Reading the interface between a minibinder and single-stranded DNA-binding protein

The starting design is an 84-residue minibinder of four helices, sitting against bacterial single-stranded DNA-binding protein. It holds two parts of the target at once, a face of the folded strands and the acidic C-terminal tail.

Target sequence: MASRSWNKAELIGNLTRDPELRYTPSGAAVCTFSIATNRSYVTDGEKKEEVDFHRIVAWNKLGELCNQLLKKGNRVFVSGRIQTRSWEGQDGQQRQTTEIVIDDMILLTSRGIDAATEEARPANKTTSERSGADEVPARETPEPQEVVNEDDLPF

Starting binder: SSEAEEERIRHRLIRHMLRRYRGPMMEAAAEIREKYGLSERNYQELRRRFLRKMLRLSLEEIVEAARNFYEVMRMLAEELLAEQ

Here is the predicted structure of the unmutated complex.
């Protein structure tokens, strides 16, 4: 446990272009994308608008998921760590790139219902499907809980 | 519709945050309960107030509230006790 420091970043923003998925020589997946965060404020009666761009890196399974699910314009939540790496440019100058290496991502833009998101349990309907309550066991209720309530609180 | 989907995304985000920060939230809630000596009745009301607050927040505010859970609960607990 890294007890001497704390490094965490969380952002909500929009992708500026489609993600890019690559694989390292060792076979690890790495997905990169950029998100824009906007802010507006008023100073001396004038409205100001600013945008910041953030480089996001996702590894392995999460990286593959990001590449599969995300595209330009999507709104996402990401959480991870800030990492700055150094490299030498062609002009010999030392350069730094700051990235956020994420461990969590939530796609916030609606994309419609994906059939892969329905329950993966073998609904036995194919096994003699809902034919007359043939399958009495707990049926897969068509009413998934979509409303958060007090039972969802961990405390 | 677009509004219904947005509402589903809101609830999905809240549930995600509650799971993601489960441990810290449990610890913080226990600390708040002890610090203010909350009765069971007051604690349950605090839980309801937190939930109502989350359900009224924007997506960005939901994430922020989850990140600052202790401060949110502290403020709600103080408000609750001040009413008594």
């Amino acid at each position: 446990m890294a007890s001497r420091s704390w490094n965490k970043a969380e952002l909500i923003g929009n992708l500026t272009r489609d993600p890019e998925l690559r694989y390292t020589p060792s076979g690890a997946a790495v997905c990169t994308f950029s998100i824009a965060t906007n802010r507006s404020y008023v100073t001396d009666g004038e409205k100001k608008e600013e945008v910041d761009f953030h480089r996001i890196v996702a590894w392995n399974k999460l990286g593959e998921l990001c590449n599969q699910l995300l595209k330009k314009g999507n709104r996402v939540f990401v959480s991870g760590r800030i990492q700055t790496r150094s490299w030498e440019g062609q002009d010999g100058q030392q350069r730094q790139t700051t990235e956020i290496v994420i461990d969590d991502m939530i796609l916030l833009t609606s994309r419609g219902i994906d059939a892969a998101t329905e329950e993966a349990r073998p609904a036995n309907k194919t096994t003699s499907e809902r034919s007359g309550a043939d399958e009495v066991p707990a049926r897969e209720t068509p009413e998934p809980q979509e409303v958060v309530n007090e039972d969802d609180l961990p405390f | 519709s677009s509004e219904a989907e947005e509402e589903r995304i809101r609830h999905r985000l809240i549930r995600h945050m509650l799971r993601r920060y489960r441990g810290p939230m449990m610890e913080a809630a226990a600390e708040i309960r002890e610090k203010y000596g909350l009765s069971e009745r007051n604690y349950q009301e605090l839980r309801r107030r937190f939930l109502r607050k989350m359900l009224r927040l924007s997506l960005e505010e939901i994430v922020e509230a989850a990140r600052n859970f202790y401060e949110v609960m502290r403020m709600l607990a103080e408000e609750l006790l001040a009413e008594q």

On the strands, binder M17 and V63 lie against target F77, binder H16 reaches target D104 and I106, and several salt bridges surround them. The tail runs along binder helices 1 and 2, and its last residue, F155, settles among binder M25, A29, Y43, R47, F50, F69 and M73.

Structures and outcomes here are all computed, and none is measured in an assay. Each candidate is made from the running best, initially the starting design, and compared with it.

The first candidate is R48->M + E60->D. Binder R48 on helix 2 rests against target E150, and E60 on helix 3 forms a salt bridge with target R75. If the pair is introduced, the predicted verdict is essentially no change, and the starting design stays. M48 still meets E150, while the shorter D60 loses the bridge and only grazes target I12. Neither the charge at 48 nor that bridge appears essential here.

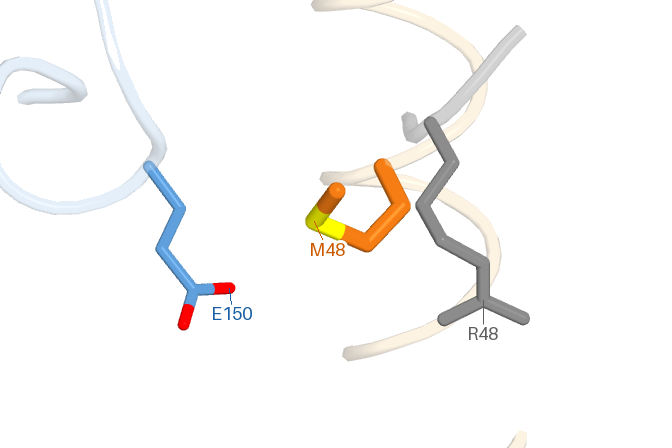
R48->M beside target E150, with the old side chain gray, the new one orange and the target's residues blue. Only one of the repeated predictions is pictured each time, with dashes for its possible hydrogen bonds; a bond that most other predictions lack is treated as absent in the text.

In M26->R + K53->Y, the helix 1 methionine touches target P154, while the helix 2 lysine has no steady partner. Predicted binding is on par with that of the running best, so neither change is kept. R26 hydrogen-bonds to the backbone of P154, and Y53 finds no lasting contact. A polar contact may simply be standing in for a nonpolar one of similar worth.

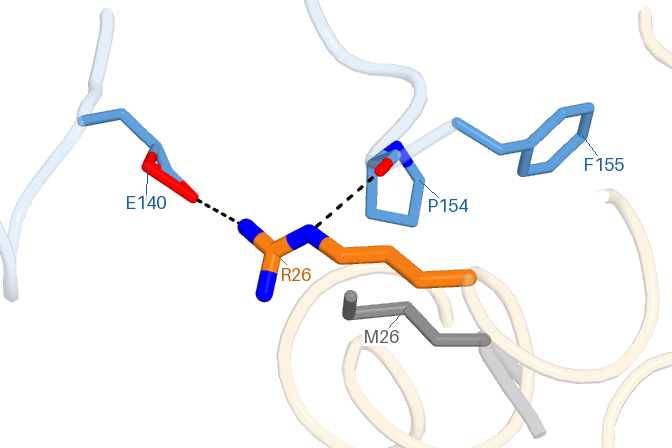
M26->R with target E140, P154 and F155.

Y43->F + R67->H alters a helix 2 ring against target F155 and a helix 3 salt bridge to target E10. Predicted affinity is about unaltered, and the running best stands. F43 still lies against F155, and H67 hydrogen-bonds to E10. Both positions keep their partners, which suggests that the tyrosine hydroxyl and the arginine's charge can be spared.

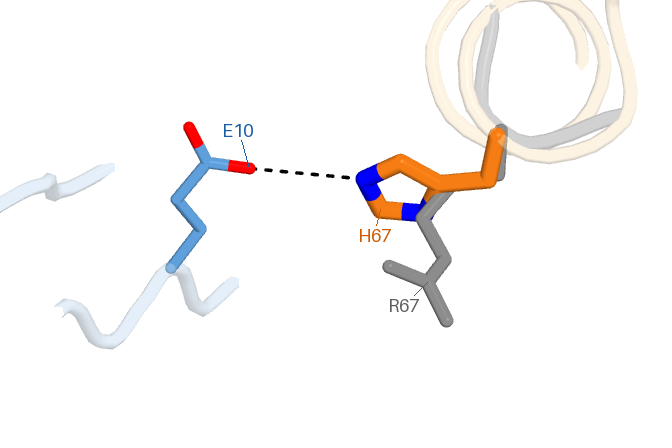
R67->H near target E10, with the old binder laid onto the new pose.

H16->Y + R20->N changes the side of helix 1 facing the strands. H16 hydrogen-bonds to target D104 and touches I106, while R20 bridges to target D103 and D104 but sits near the like charge of target K8. Following these changes, predicted binding is enhanced, and this becomes the running best. Y16 keeps the hydrogen bond and spreads across target F77, D104 and I106, whereas N20 only brushes D104. Broader ring contact or relief of the repulsion could outweigh the lost salt bridges, but the pair does not separate the two.

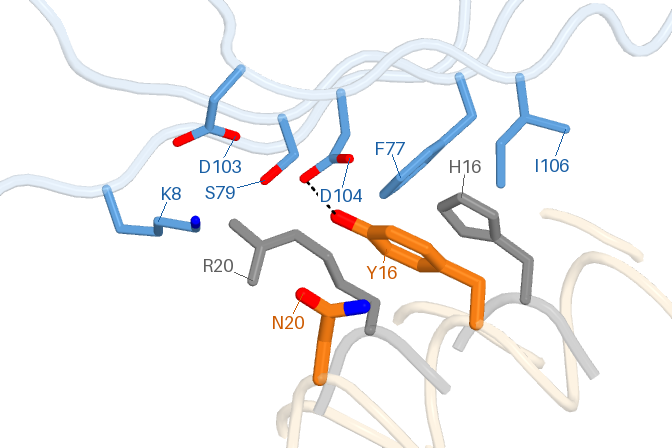
H16->Y + R20->N with target K8, F77, S79, D103, D104 and I106.

R22->W + M73->I involves a helix 1 residue against target P154 and a helix 4 residue against target F155. With these changes, the modelled complex seems more loosely bound, and they are dropped. W22 reaches target D152, L153 and P154, and I73 still touches F155, but binder F69 loses its contact there. The branched isoleucine may disturb the pocket around the terminal phenylalanine, though the bulky tryptophan could also be responsible.

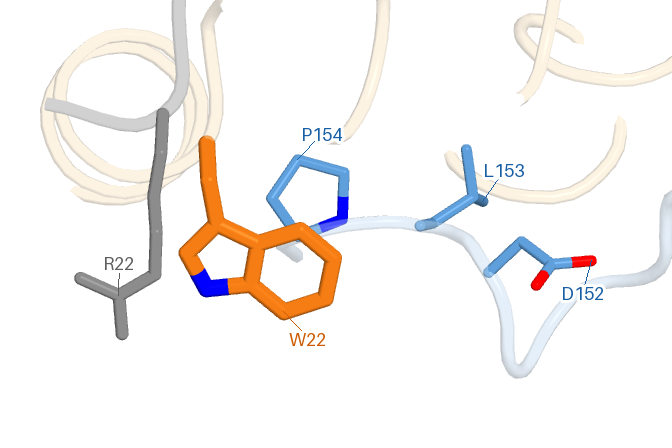
R22->W with target D152, L153 and P154.

Both parts of M17->K + M25->I fall on helix 1. In the running best, M17 lightly touches target E10 and F77, and M25 lies against target P154 and F155. If they are introduced, the predicted verdict is impairment, and both methionines stay. The candidate cannot be placed reliably, so there are no new contacts to read. A charge beside F77 and a branched side chain against the tail are both plausible liabilities.

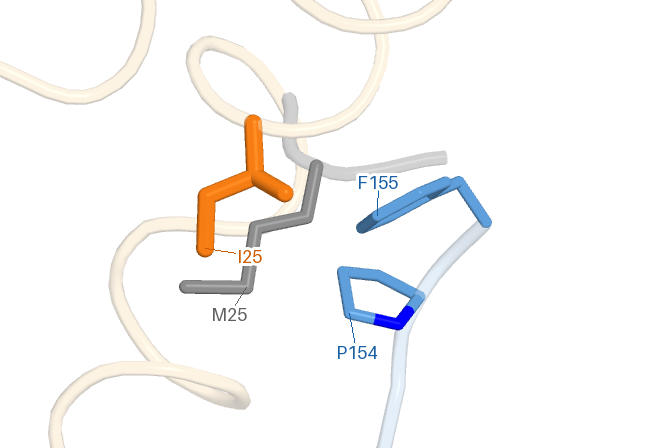
M25->I with target P154 and F155.

Next comes Y21->F + R47->K. Y21 on helix 1 hydrogen-bonds to target E10. R47 on helix 2 forms a salt bridge with target E150, hydrogen-bonds to the backbone of E150 and F155, and lies along L153 and F155. Computed binding is worse than that of the running best, and the pair is set aside. Again no dependable pose emerges. Phenylalanine lacks the hydroxyl, and lysine cannot spread hydrogen bonds as a guanidinium group does, so either loss might matter.

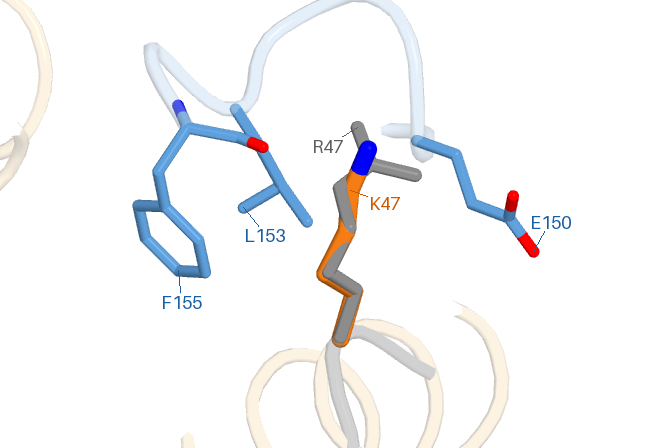
R47->K with target E150, L153 and F155, the variant laid onto the earlier design's pose.

In L51->F + E60->R, the helix 2 leucine sits against target V148, N149 and E150, and the glutamate touches target I12 while pairing with R75. Predicted affinity is compromised, so neither change is carried forward. The placement is uncertain, but an arginine facing target R75 could be repelled, unlike the aspartate tolerated earlier. The larger ring at 51 might also crowd the tail.

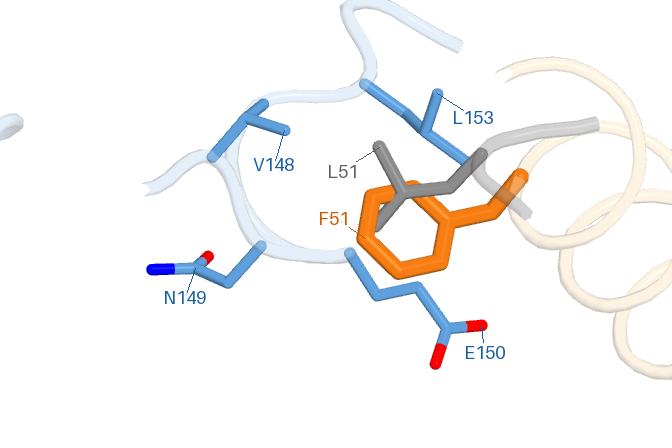
L51->F with target V148, N149, E150 and L153.

E7->A + R8->N sits near the start of helix 1, where E7 has no steady target contact and R8 now only skims target E146. Following the changes, modelled binding is enhanced, and both enter the running best. A7 has no regular partner either, and N8 just reaches target E143. The contacts do not explain the gain.

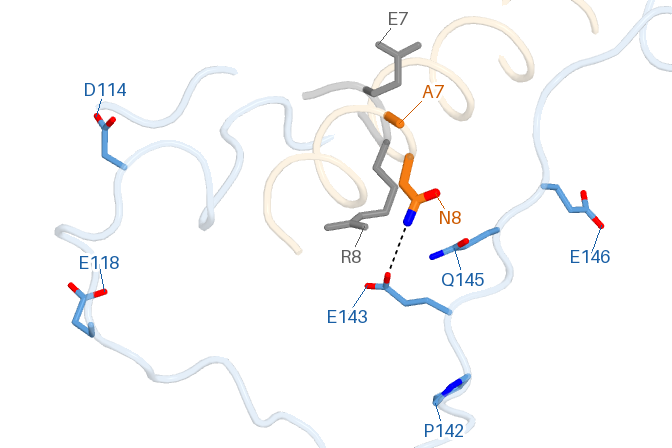
E7->A + R8->N with target D114, E118, P142, E143, Q145 and E146.

N8->R + L18->F restores the arginine where N8 grazes target E143, and enlarges a helix 1 leucine lying on target D152, L153 and P154. With this pair, the predicted complex seems more loosely bound, and the running best is retained. R8 meets target E146 and F18 adds target V148, but binder M25 and Y43 lose target F155, and binder M26 loses P154. The ring may push the end of the tail out of its seat, although undoing part of the previous change could contribute.

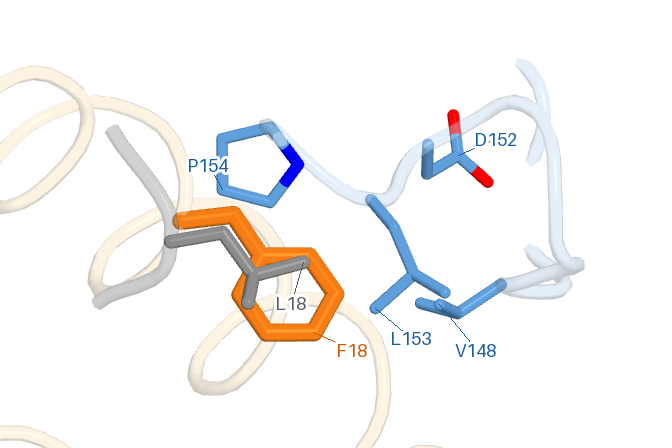
L18->F with target V148, D152, L153 and P154.

L59->H is a single change on helix 3, where the leucine touches target L108. If it is introduced, the predicted verdict is improvement, and H59 is carried forward. The histidine touches the same L108, so although the gain belongs to this change, the contacts give no reason for it.

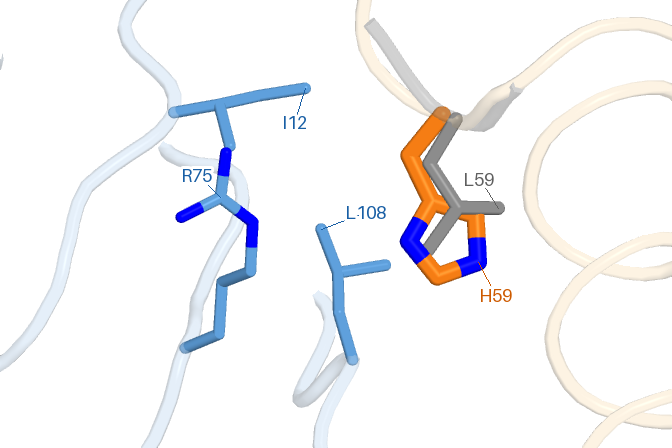
L59->H with target I12, R75 and L108.

I9->A + Y43->H acts on both parts of the site, since I9 on helix 1 rests on target L108 and Y43 on target F155. Predicted binding is better than that of the running best, which this candidate replaces. A9 retains L108, and H43 keeps F155 while adding a hydrogen bond to its backbone. Binder R12 and L13 now reach target I106, Y16 trades its hydrogen bond to target D104 for one to E10, and binder E5 lets go of target S110 and R111. The small alanine may let helix 1 settle differently while histidine secures the tail, but neither can be credited alone.

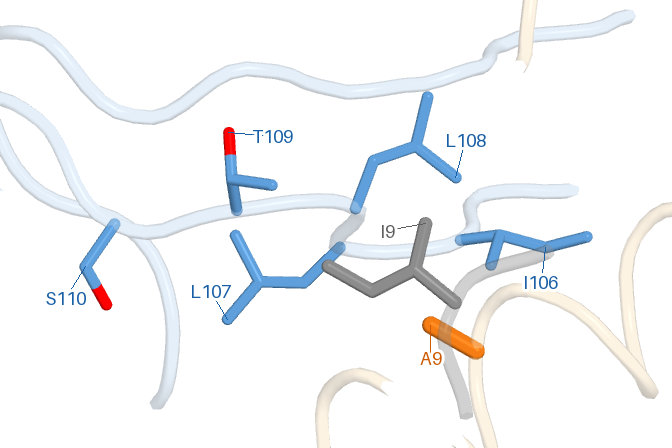
I9->A with target I106, L107, L108, T109 and S110.

In N20->L + R67->Y, the asparagine only brushes target K8, and the arginine by now has no steady partner. Predicted affinity is severely compromised, and the pair is discarded. L20 grazes target E10, and Y67 makes no stable contact. Binder R12 and L13 lose target I106, and Y16 switches back from target E10 to D104. The cost may therefore come indirectly, through the seating of helix 1, since the changed residues' own contacts hardly account for it.

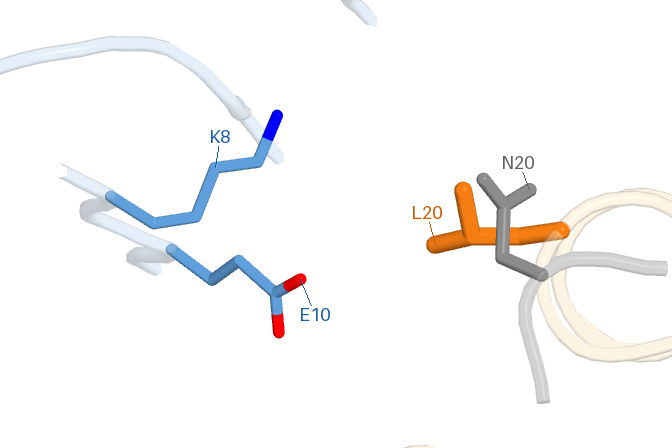
N20->L with target K8 and E10.

E6->Q + H59->M changes a helix 1 glutamate skimming target L108, T109 and S110, and the histidine against L108. Following these changes, computed binding is essentially unaltered, and the running best stays. Q6 remains peripheral and M59 keeps L108, so position 59 seems able to accept more than one kind of side chain.

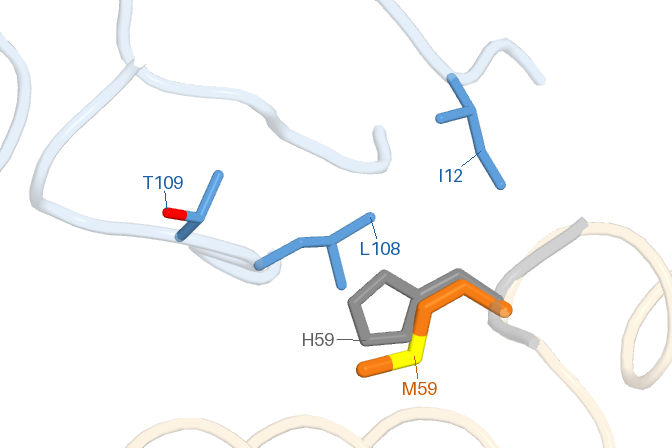
H59->M with target I12, L108 and T109.

In A9->V + V63->A, the alanine touches target L108 and the helix 3 valine touches target F77. With these changes, the modelled complex seems far more loosely bound, and neither is kept. V9 still meets L108, but A63 no longer reaches F77, and binder L13 loses target I106. A gap over F77 and renewed bulk at position 9 could each spoil the hydrophobic fit on the strands.

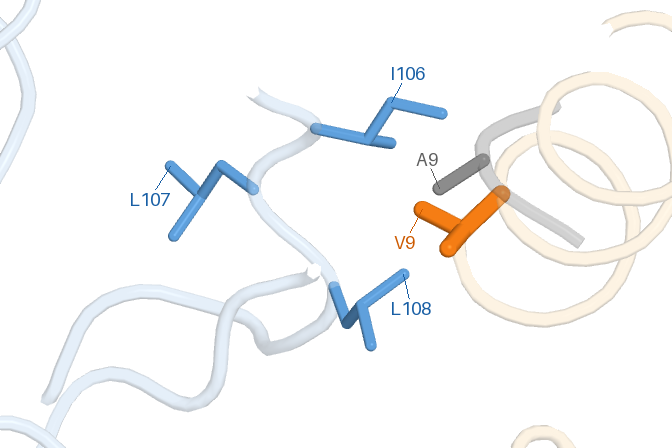
A9->V with target I106, L107 and L108.

M26->F + R47->Y puts rings in place of the methionine on target P154 and the arginine holding target E150, L153 and F155. If both are introduced, the predicted verdict is marked impairment, and the running best stands. The pose shifts, and F26 moves to F155. Y47 keeps L153 and F155 but loses both bonds to E150, while binder H43 no longer lies against F155, nor binder F50 against L153. Losing the arginine's links probably loosens the tail, though F26 may share the blame.

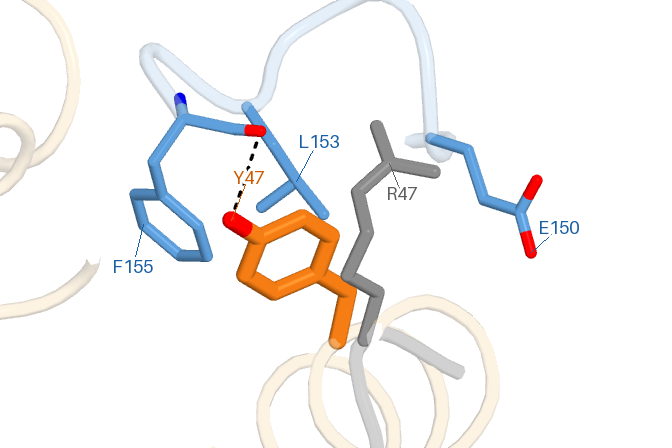
R47->Y with target E150, L153 and F155.

R47->E alone reverses the charge of that same arginine, with its salt bridge and backbone hydrogen bonds to the tail. Predicted binding is worse than that of the running best, so R47 stays. E47 still touches target L153 and F155, but loses those bonds and puts a negative charge beside target E150. New salt bridges from binder R15 to target E146 and binder R48 to E150 do not make up the difference. This isolates position 47 and suggests that its polar chemistry matters beyond simply filling space.

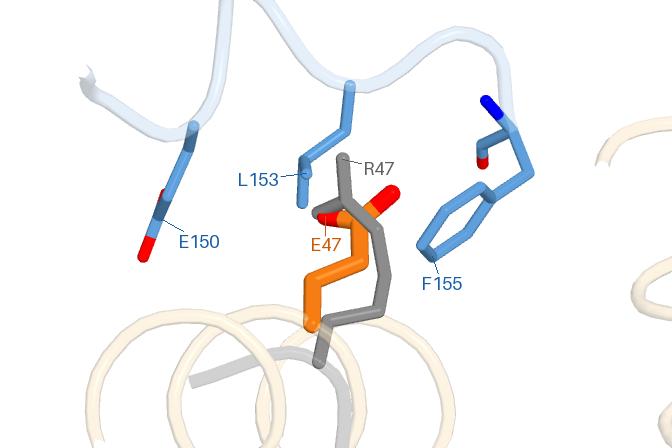
R47->E with target E150, L153 and F155.

The overall best design carries E7->A + R8->N + I9->A + H16->Y + R20->N + Y43->H + L59->H. It is predicted to bind far better than the start, and its interface is modelled with confidence.

Final binder: SSEAEEANARHRLIRYMLRNYRGPMMEAAAEIREKYGLSERNHQELRRRFLRKMLRLSHEEIVEAARNFYEVMRMLAEELLAEQ

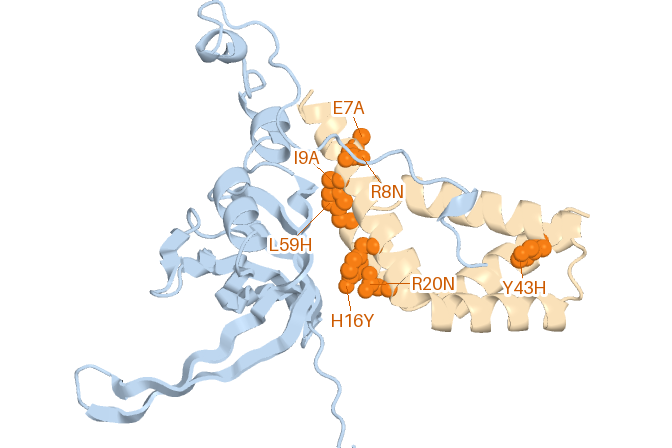
The whole final complex, with the target pale blue, the binder pale orange and the side chains that differ from the start as orange spheres.

The predictions favor a binder that holds both the tail and the strands. For the tail, they favor arginine at binder position 47, tying target E150 to F155, and a largely hydrophobic cradle for target L153, P154 and F155, built from binder L18, M25, M26, A29, F50, F69 and M73. Position 43 accommodates several rings, with histidine adding a backbone hydrogen bond. Every candidate that replaces R47 fares worse, as do those with larger rings at 18, 22, 26 or 51, although each of those rings comes with a second change.

On the strands, the predictions favor covering target F77, I106 and L108. In the best design that means a binder tyrosine at 16 that both makes ring contact and hydrogen-bonds, nonpolar L13, M17 and V63, a small residue at 9, and histidine at 59, where methionine also appears acceptable. Neutral, polar asparagines occupy 8 and 20 at the edges. With the same caution about paired changes, the things to avoid are a positive charge at 17 or 60, leucine at 20 together with tyrosine at 67, and a side chain at 63 too short to reach target F77.